The surface covered by this nanobody was a largely nonpolar stretch of helices and loops, with a few polar side chains among them, on the Hpt domain-containing protein of Cloacibacillus porcorum. All structures and binding outcomes described here were computed predictions, not measurements.

Target sequence: MGNAPLFEKMLCKFLTDQSFSEARKSFESCEWQSFMRNVHTLKGLSGNLSINVIYNTASQIVSLLRANDLEGAKALFPSLEEEYGAVSKAIGLAAEAD

Starting nanobody: QVQLQESGGGLVQAGGSLRLSCAASGNTSNILIMGWYRQAPGKERELVAGITARGSADYADSVKGRFTISRDNAKNTVYLQMNSLKPEDTAVYYCAVLKLILGRNTRLELYWGQGTQVTVSS

Folding the sequences together gives this model.
Amino acid sequence: MGNAPLFEKMLCKFLTDQSFSEARKSFESCEWQSFMRNVHTLKGLSGNLSINVIYNTASQIVSLLRANDLEGAKALFPSLEEEYGAVSKAIGLAAEAD
Amino acid sequence: QVQLQESGGGLVQAGGSLRLSCAASGNTSNILIMGWYRQAPGKERELVAGITARGSADYADSVKGRFTISRDNAKNTVYLQMNSLKPEDTAVYYCAVLKLILGRNTRLELYWGQGTQVTVSS
Repeated sequence: MGNAPLFEKMLCKFLTDQSFSEARKSFESCEWQSFMRNVHTLKGLSGNLSINVIYNTASQIVSLLRANDLEGAKALFPSLEEEYGAVSKAIGLAAEAD
Repeated sequence: QVQLQESGGGLVQAGGSLRLSCAASGNTSNILIMGWYRQAPGKERELVAGITARGSADYADSVKGRFTISRDNAKNTVYLQMNSLKPEDTAVYYCAVLKLILGRNTRLELYWGQGTQVTVSS
């Protein structure tokens, strides 16, 4: 597909968005209001791009935080990390192949 | 495996309009972007327009203001309304979808239709 990268460009916002990195920092620092805010932003971005695996996990985390179930939310964060890592790697590799 | 069925190409005079359609069937899970590429004889295939499931669209500069992409998620169908057609729009137009393939090796894959000829006479 040599010079046909615009679809991947439409996904590049996902790679440059800071919500996941800020969520990880907040998680490590136990800043739970900031954590919820950043996961909620990641949920919105993922939904807009139809990245449903991340959207679904992020939605569950936000719902648990809103229900004051911090331990449930913390238990799901490793899944979000794994999903985000896999998807962001896939988008990055597609962009490099151009 | 997703299957793509294009329709709507043809011959039109300069200044005219055509509407392309492309329906996706089969394994339509995790389609992130649907859109259109085109290839004129002797040229590389180039992007024309793409659209996300939420309706965020982007266009090549050469077609902005003349072409409109739209998407019906219930039918997994993407449309390209082409107005004010010019002879330089003459090309084979290919439907394309970008899917996220989840699993041990998560990746993006681009799938292509067979192409439909658009010919704009001067």

Residues are numbered sequentially along each chain, not by an antibody scheme. Each mutant was built on the baseline, the best design up to that point, and compared with it.

## T52G in CDR2

The binder's T52 only grazed target M10, N48 and L49, and T52G removed its side chain. By the model, this mutant was far less likely to bind. Glycine lost touch with L49, and the binder's L47 and D58 came away from target L6, suggesting that even a lightly engaged side chain helped to seat the nanobody.

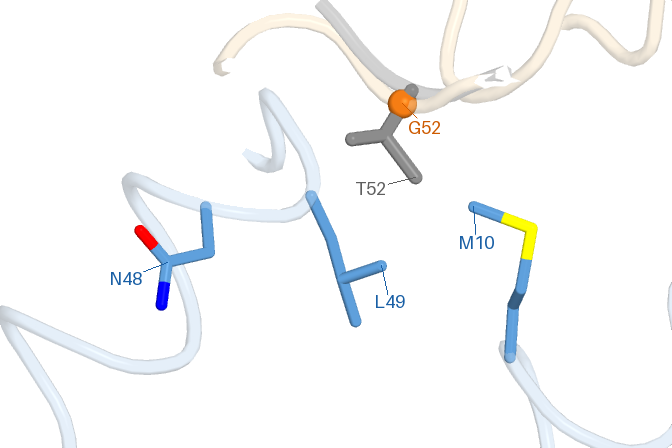
T52G is shown with the old side chain in gray, the new residue in orange and target M10, N48 and L49 in blue. Dashes in these pictures mark polar contacts in a single prediction; some don't hold up in repeat predictions, and the text doesn't count them.

## T52N in CDR2

T52N exchanged the same loosely engaged threonine for an amide, and binding became less likely in the prediction. Asparagine brushed the same target residues, so it probably added polarity without improving the fit.

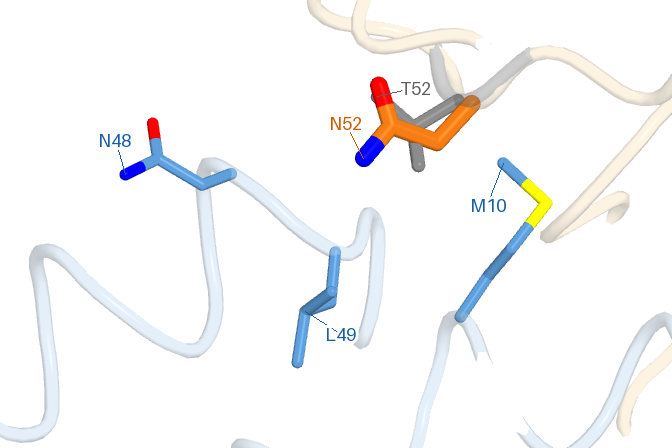
T52N is shown beside target M10, N48 and L49.

## I33P in CDR1

I33P replaced an isoleucine that rested against target F7, M10 and L11. The model found the mutant far less likely to bind and could not place it reliably. Proline presumably both shortened the hydrophobic reach and constrained the backbone.

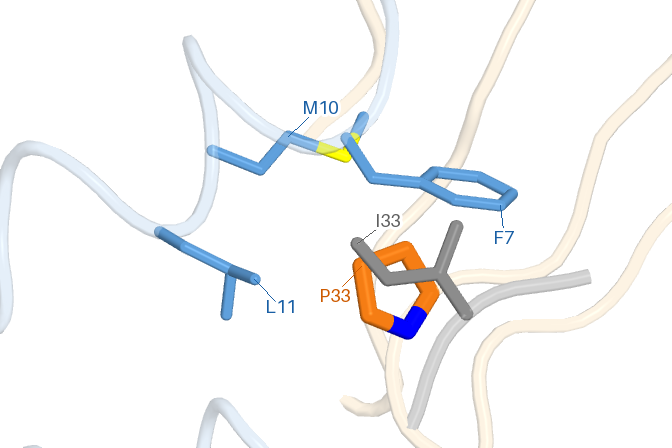
I33P is shown with target F7, M10 and L11.

## D58T in CDR2

The binder's D58 lay against target L6 and M10. With D58T, binding was predicted to be about as likely as before, and the starting design remained the baseline. Threonine kept only the M10 contact, so neither the charge nor the touch on L6 appeared essential here.

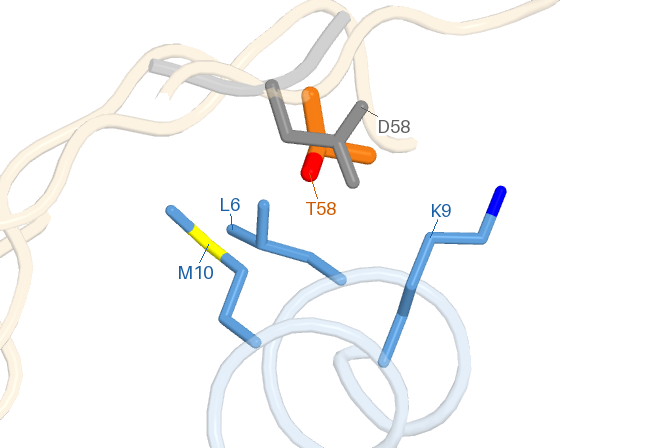
D58T is shown near target L6, K9 and M10.

## T52F in CDR2

T52F put an aromatic ring where threonine had skimmed target M10, N48 and L49. This mutant was more likely to bind, by the model, and became the baseline.

The ring settled against target M10, L11 and L49, apparently filling a nonpolar space that threonine could not. Next to it, hydrogen bonds formed from the backbone of binder A53 to target S50 and from binder R54 to the backbone of target G47, although CDR1 gave up some contact.

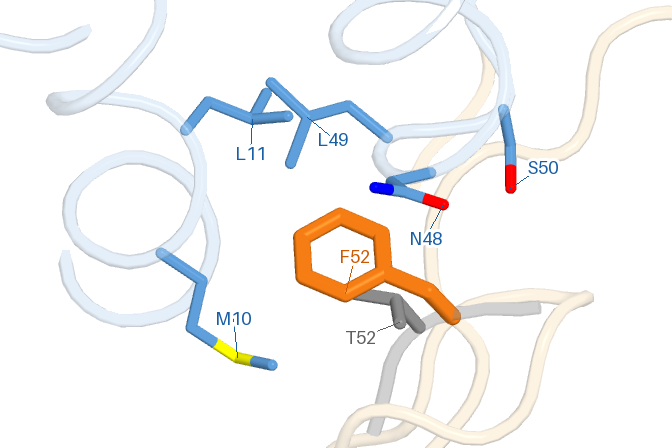
T52F is shown among target M10, L11, N48, L49 and S50.

## L108P in CDR3

In the new baseline, the binder's L108 leaned on target I91. L108P lowered the predicted likelihood of binding. Proline met target A90, L93 and A94 instead, while binder L32 and F52 lost target L11 and binder L110 lost target F7. A stiffer CDR3 backbone may have disturbed the packing nearby.

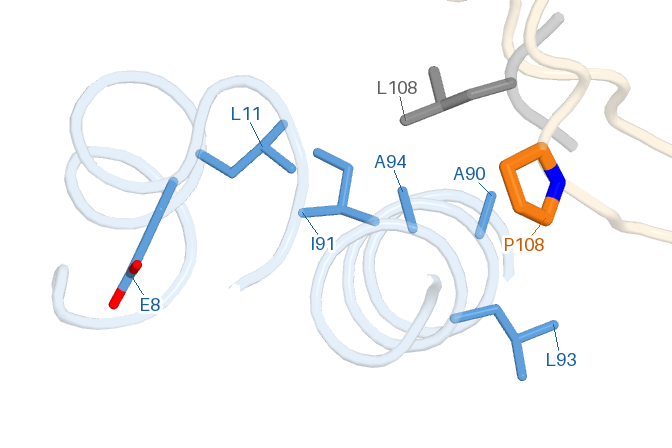
L108P is shown with target A90, I91, L93 and A94.

## F52H+L108P in CDR2 and CDR3

F52H+L108P changed both the ring lying on target M10, L11 and L49 and the leucine touching target I91. The pair was far less likely to bind in the model, which gave no dependable arrangement for the complex. Since L108P alone had cost less, the more polar histidine probably added to the harm.

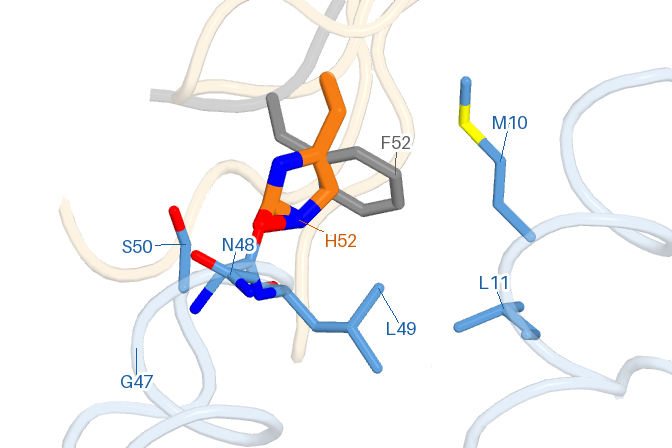
F52H is shown with target M10, L11, L49 and their neighbors.

## F52D in CDR2

F52D placed a carboxylate where phenylalanine had met target M10, L11 and L49. By the model, binding was less likely. Aspartate hardly reached M10 and L49, the CDR2 hydrogen bonds to target S50 and G47 disappeared, and binder R54 approached the like charge of target K13. A short, charged group seemed a poor substitute for the ring.

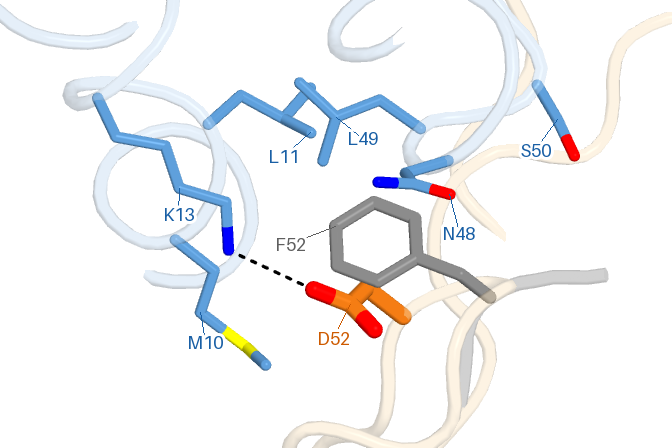
F52D is shown near target M10, L11, K13 and L49.

## L32A+A57T in CDR1 and CDR2

L32A+A57T altered a leucine that contacted target L11 and S50, with a backbone hydrogen bond to the latter, and an alanine with no stable partner. The mutant was predicted to be far less likely to bind, and its placement was uncertain. Loss of the leucine's bulk was a plausible cause, but the replacements were not tested separately.

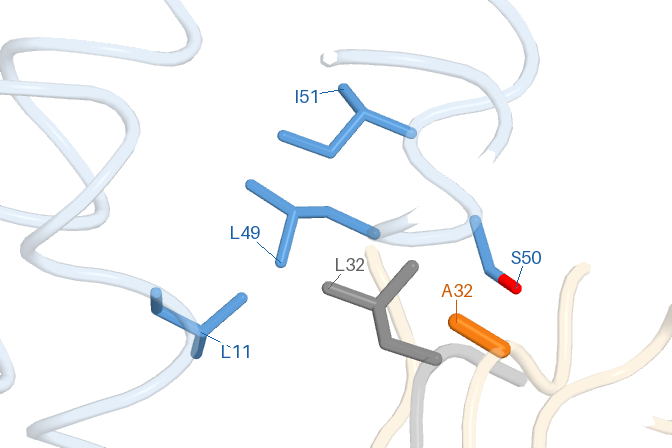
L32A is shown with target L11, L49, S50 and I51.

## L100W in CDR3

L100W enlarged a leucine that lightly brushed target I51, V53 and V87. The model made this mutant far less likely to bind. Tryptophan pressed against target I51, V87, A90 and I91, yet binder L32 and F52 left target L11, and binder A53 lost its hydrogen bond to target S50. The large ring apparently made its contacts at the expense of the other loops.

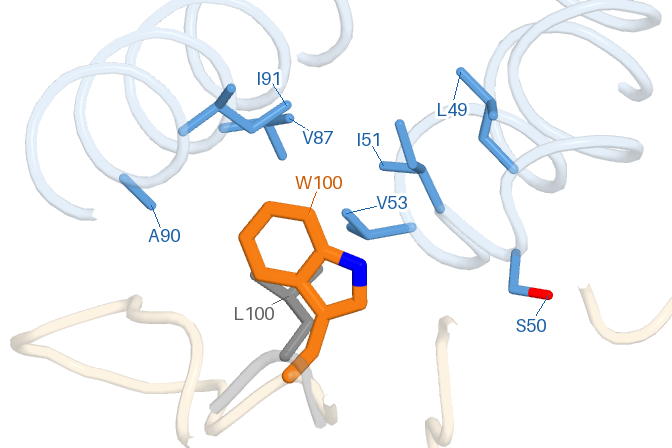
L100W is shown among target I51, V53, V87, A90 and I91.

## F52M in CDR2

F52M substituted a flexible nonpolar chain for the ring on target M10, L11 and L49. Predicted binding became far less likely. Methionine held M10 and L49 but not L11, and the bond from binder A53 to target S50 was lost. The ring's shape therefore seemed to matter beyond its hydrophobicity, though the contacts did not explain why methionine fared worse than aspartate.

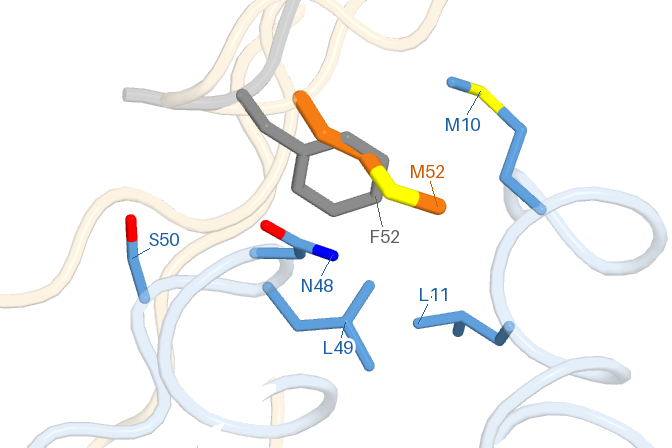
F52M is shown beside target M10, L11, L49 and S50.

## L102I+L108T in CDR3

L102I+L108T put beta-branched residues in place of leucines that touched target V53 and I91, respectively. By the model the mutant was more likely to bind, and both replacements entered the baseline.

Binder I102 stayed on V53, while T108 lay against target A90 and A94. Binder R54 gained hydrogen bonds to target S50 and N52, and target L11 passed from binder L32 and F52 to I33. A small resettling of the interface may have been responsible, but neither replacement could be credited alone.

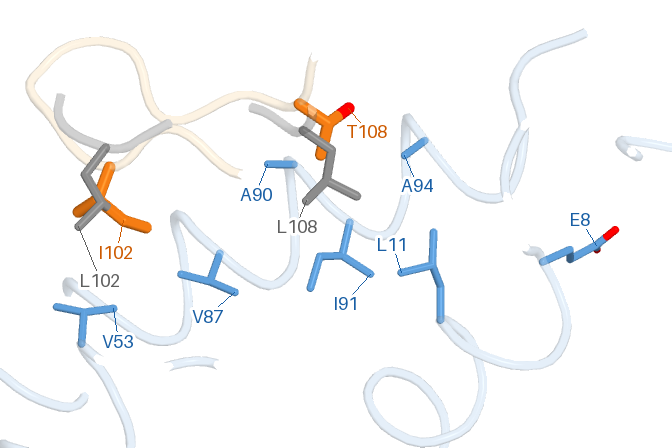
L102I+L108T is shown with target V53, A90, I91 and A94.

## L110I in CDR3

The binder's L110 now sat against target L6. L110I left the modelled likelihood of binding essentially unchanged and was not kept. Isoleucine preserved the contact, suggesting that either branching pattern served, although binder R54 lost its bond to target N52.

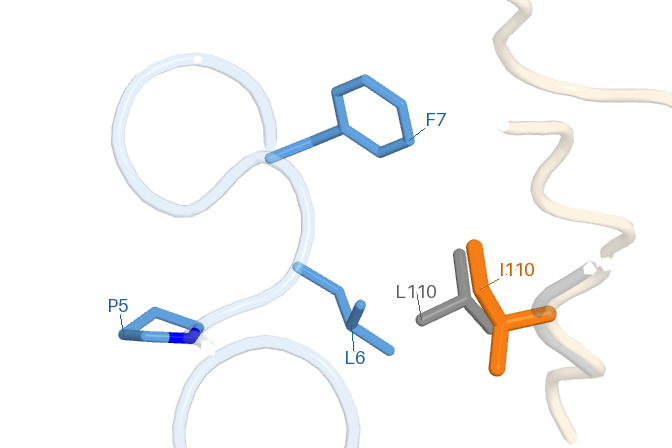
L110I is shown beside target P5, L6 and F7.

## L32W in CDR1

L32W introduced an indole at a leucine whose only firm contact was by then target S50. The model judged the mutant more likely to bind, and it became the baseline.

Tryptophan spanned target L11, S50, I51 and I91 and formed a hydrogen bond to the backbone of target L49. A broad nonpolar face with an NH donor probably suited this meeting of aliphatic side chains and loop backbone, outweighing the contacts that binder I33, L98 and T108 gave up.

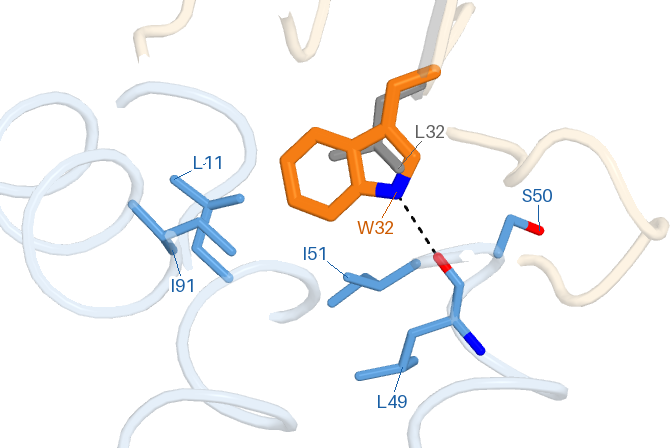
L32W is shown among target L11, L49, S50, I51 and I91.

## A57P+L100K in CDR2 and CDR3

A57P+L100K changed an alanine just within reach of target K13 and a leucine resting on target I51. Binding was far less likely, according to the model. Neither new residue held a steady contact, and binder I102 came off target V53. A charge beside nonpolar I51, a proline restricting CDR2, or both could have caused the decline.

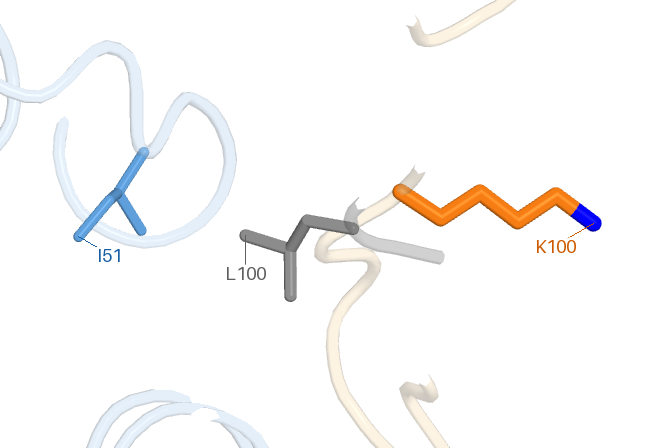
L100K is shown next to target I51.

## W32G in CDR1

W32G removed the indole that bridged target L11, S50, I51 and I91. The predicted likelihood of binding fell steeply. Glycine merely skirted target N48, L49 and S50, the nanobody shifted, and the backbones of binder A53 and R54 lost their bonds to S50. The tryptophan thus appeared to help hold CDR2 in position as well.

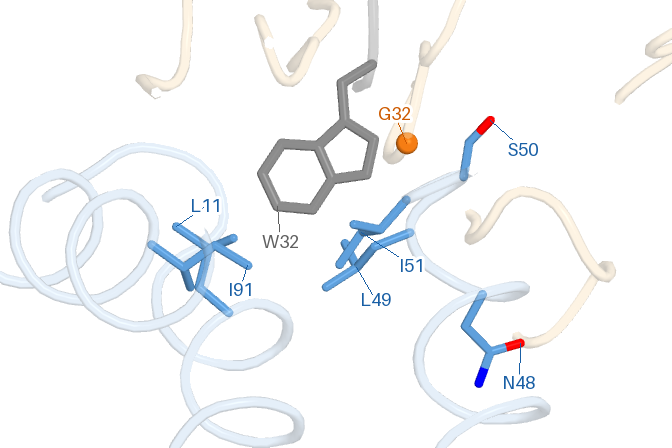
W32G is shown with target L11, L49, S50, I51 and I91.

## G50L in CDR2

G50L added a side chain to a binder glycine in faint contact with target F7 and M10. The mutant was far less likely to bind, by the model. Leucine engaged both residues, but binder L47 lost F7 and binder A53 lost its bond to target S50. The added bulk may have acted as a wedge between the proteins.

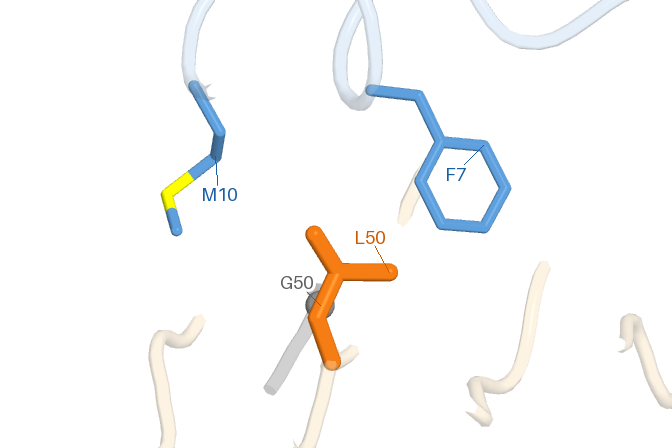
G50L is shown beside target F7 and M10.

## D58P+T106V in CDR2 and CDR3

In this baseline, binder D58 touched target M10 and formed a salt bridge with target K13, while binder T106 lay on target A86 and V87. D58P+T106V made binding far less likely in the prediction. Proline kept M10 without the salt bridge, valine added target A90, and binder L100 lost target I51. The missing charge or a strained backbone was a possible cause, but the valine's part was not isolated.

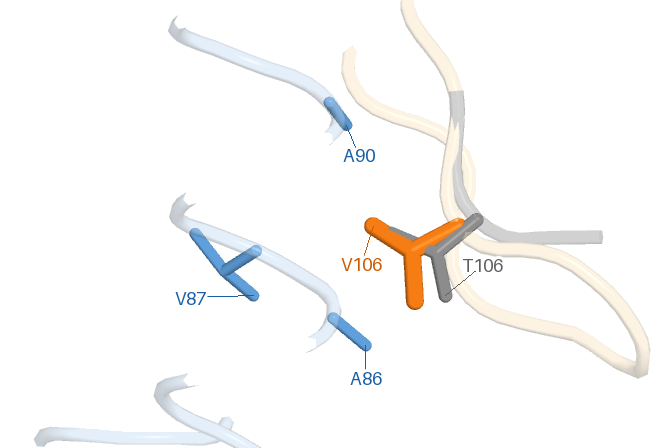
T106V is shown with target A86, V87 and A90.

## L100R in CDR3

L100R replaced the leucine on target I51 with a long, positively charged side chain. The model rated it far less likely to bind. Arginine only brushed target S50, I51 and N52, while binder I102 and T106 lost target V53 and V87, respectively. Together with the tryptophan and lysine mutants, this pointed to a site suited to a nonpolar residue of moderate size.

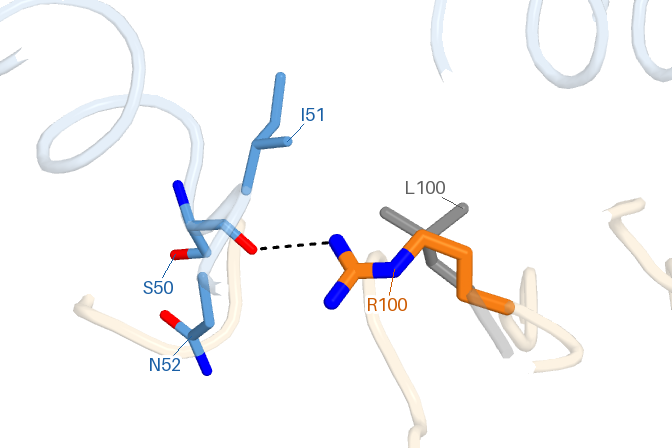
L100R is shown near target S50, I51 and N52.

## The resulting design

The best design carried L32W+T52F+L102I+L108T. By the model it was far more likely to bind than the starting nanobody, and its interface was predicted with confidence.

Final nanobody: QVQLQESGGGLVQAGGSLRLSCAASGNTSNIWIMGWYRQAPGKERELVAGIFARGSADYADSVKGRFTISRDNAKNTVYLQMNSLKPEDTAVYYCAVLKLIIGRNTRTELYWGQGTQVTVSS

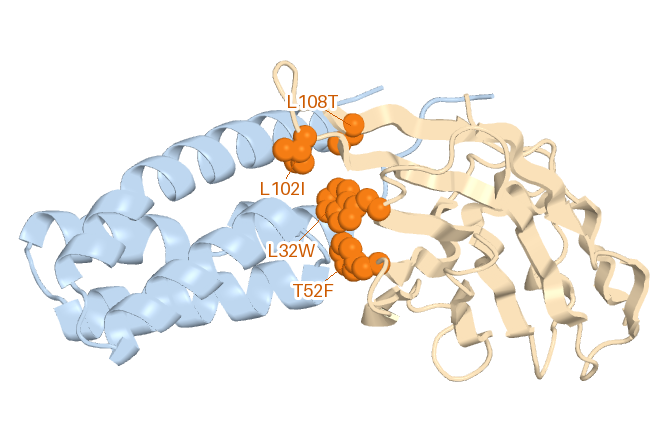
The whole final complex is shown with the target in pale blue, the binder in pale orange and the side chains that differ from the start as orange spheres.

## What the target favored

The predictions favored aromatic anchors at binder positions 32 and 52: a tryptophan reaching target L11, I51 and I91, and a phenylalanine against target M10 and L49. Beside them, the CDR2 backbone hydrogen-bonded to target S50, a link missing from several poorer mutants. Binder I33, Y37, L47, A96 and L98 surrounded target F7, although only I33 among these was varied. In CDR3, the model preferred leucine at 100, favored I102 and T108 as a pair, and accepted leucine or isoleucine at 110.

The predictions argued against small residues at 32, small, polar or flexible ones at 52, bulk at 50, and a positive charge or large ring at 100. Every mutant with a new proline also fared worse, whether it came alone or with another replacement. A larger side chain was not favored simply for touching more of the target, and those that helped did so with the neighboring hydrogen bonds to target S50 in place.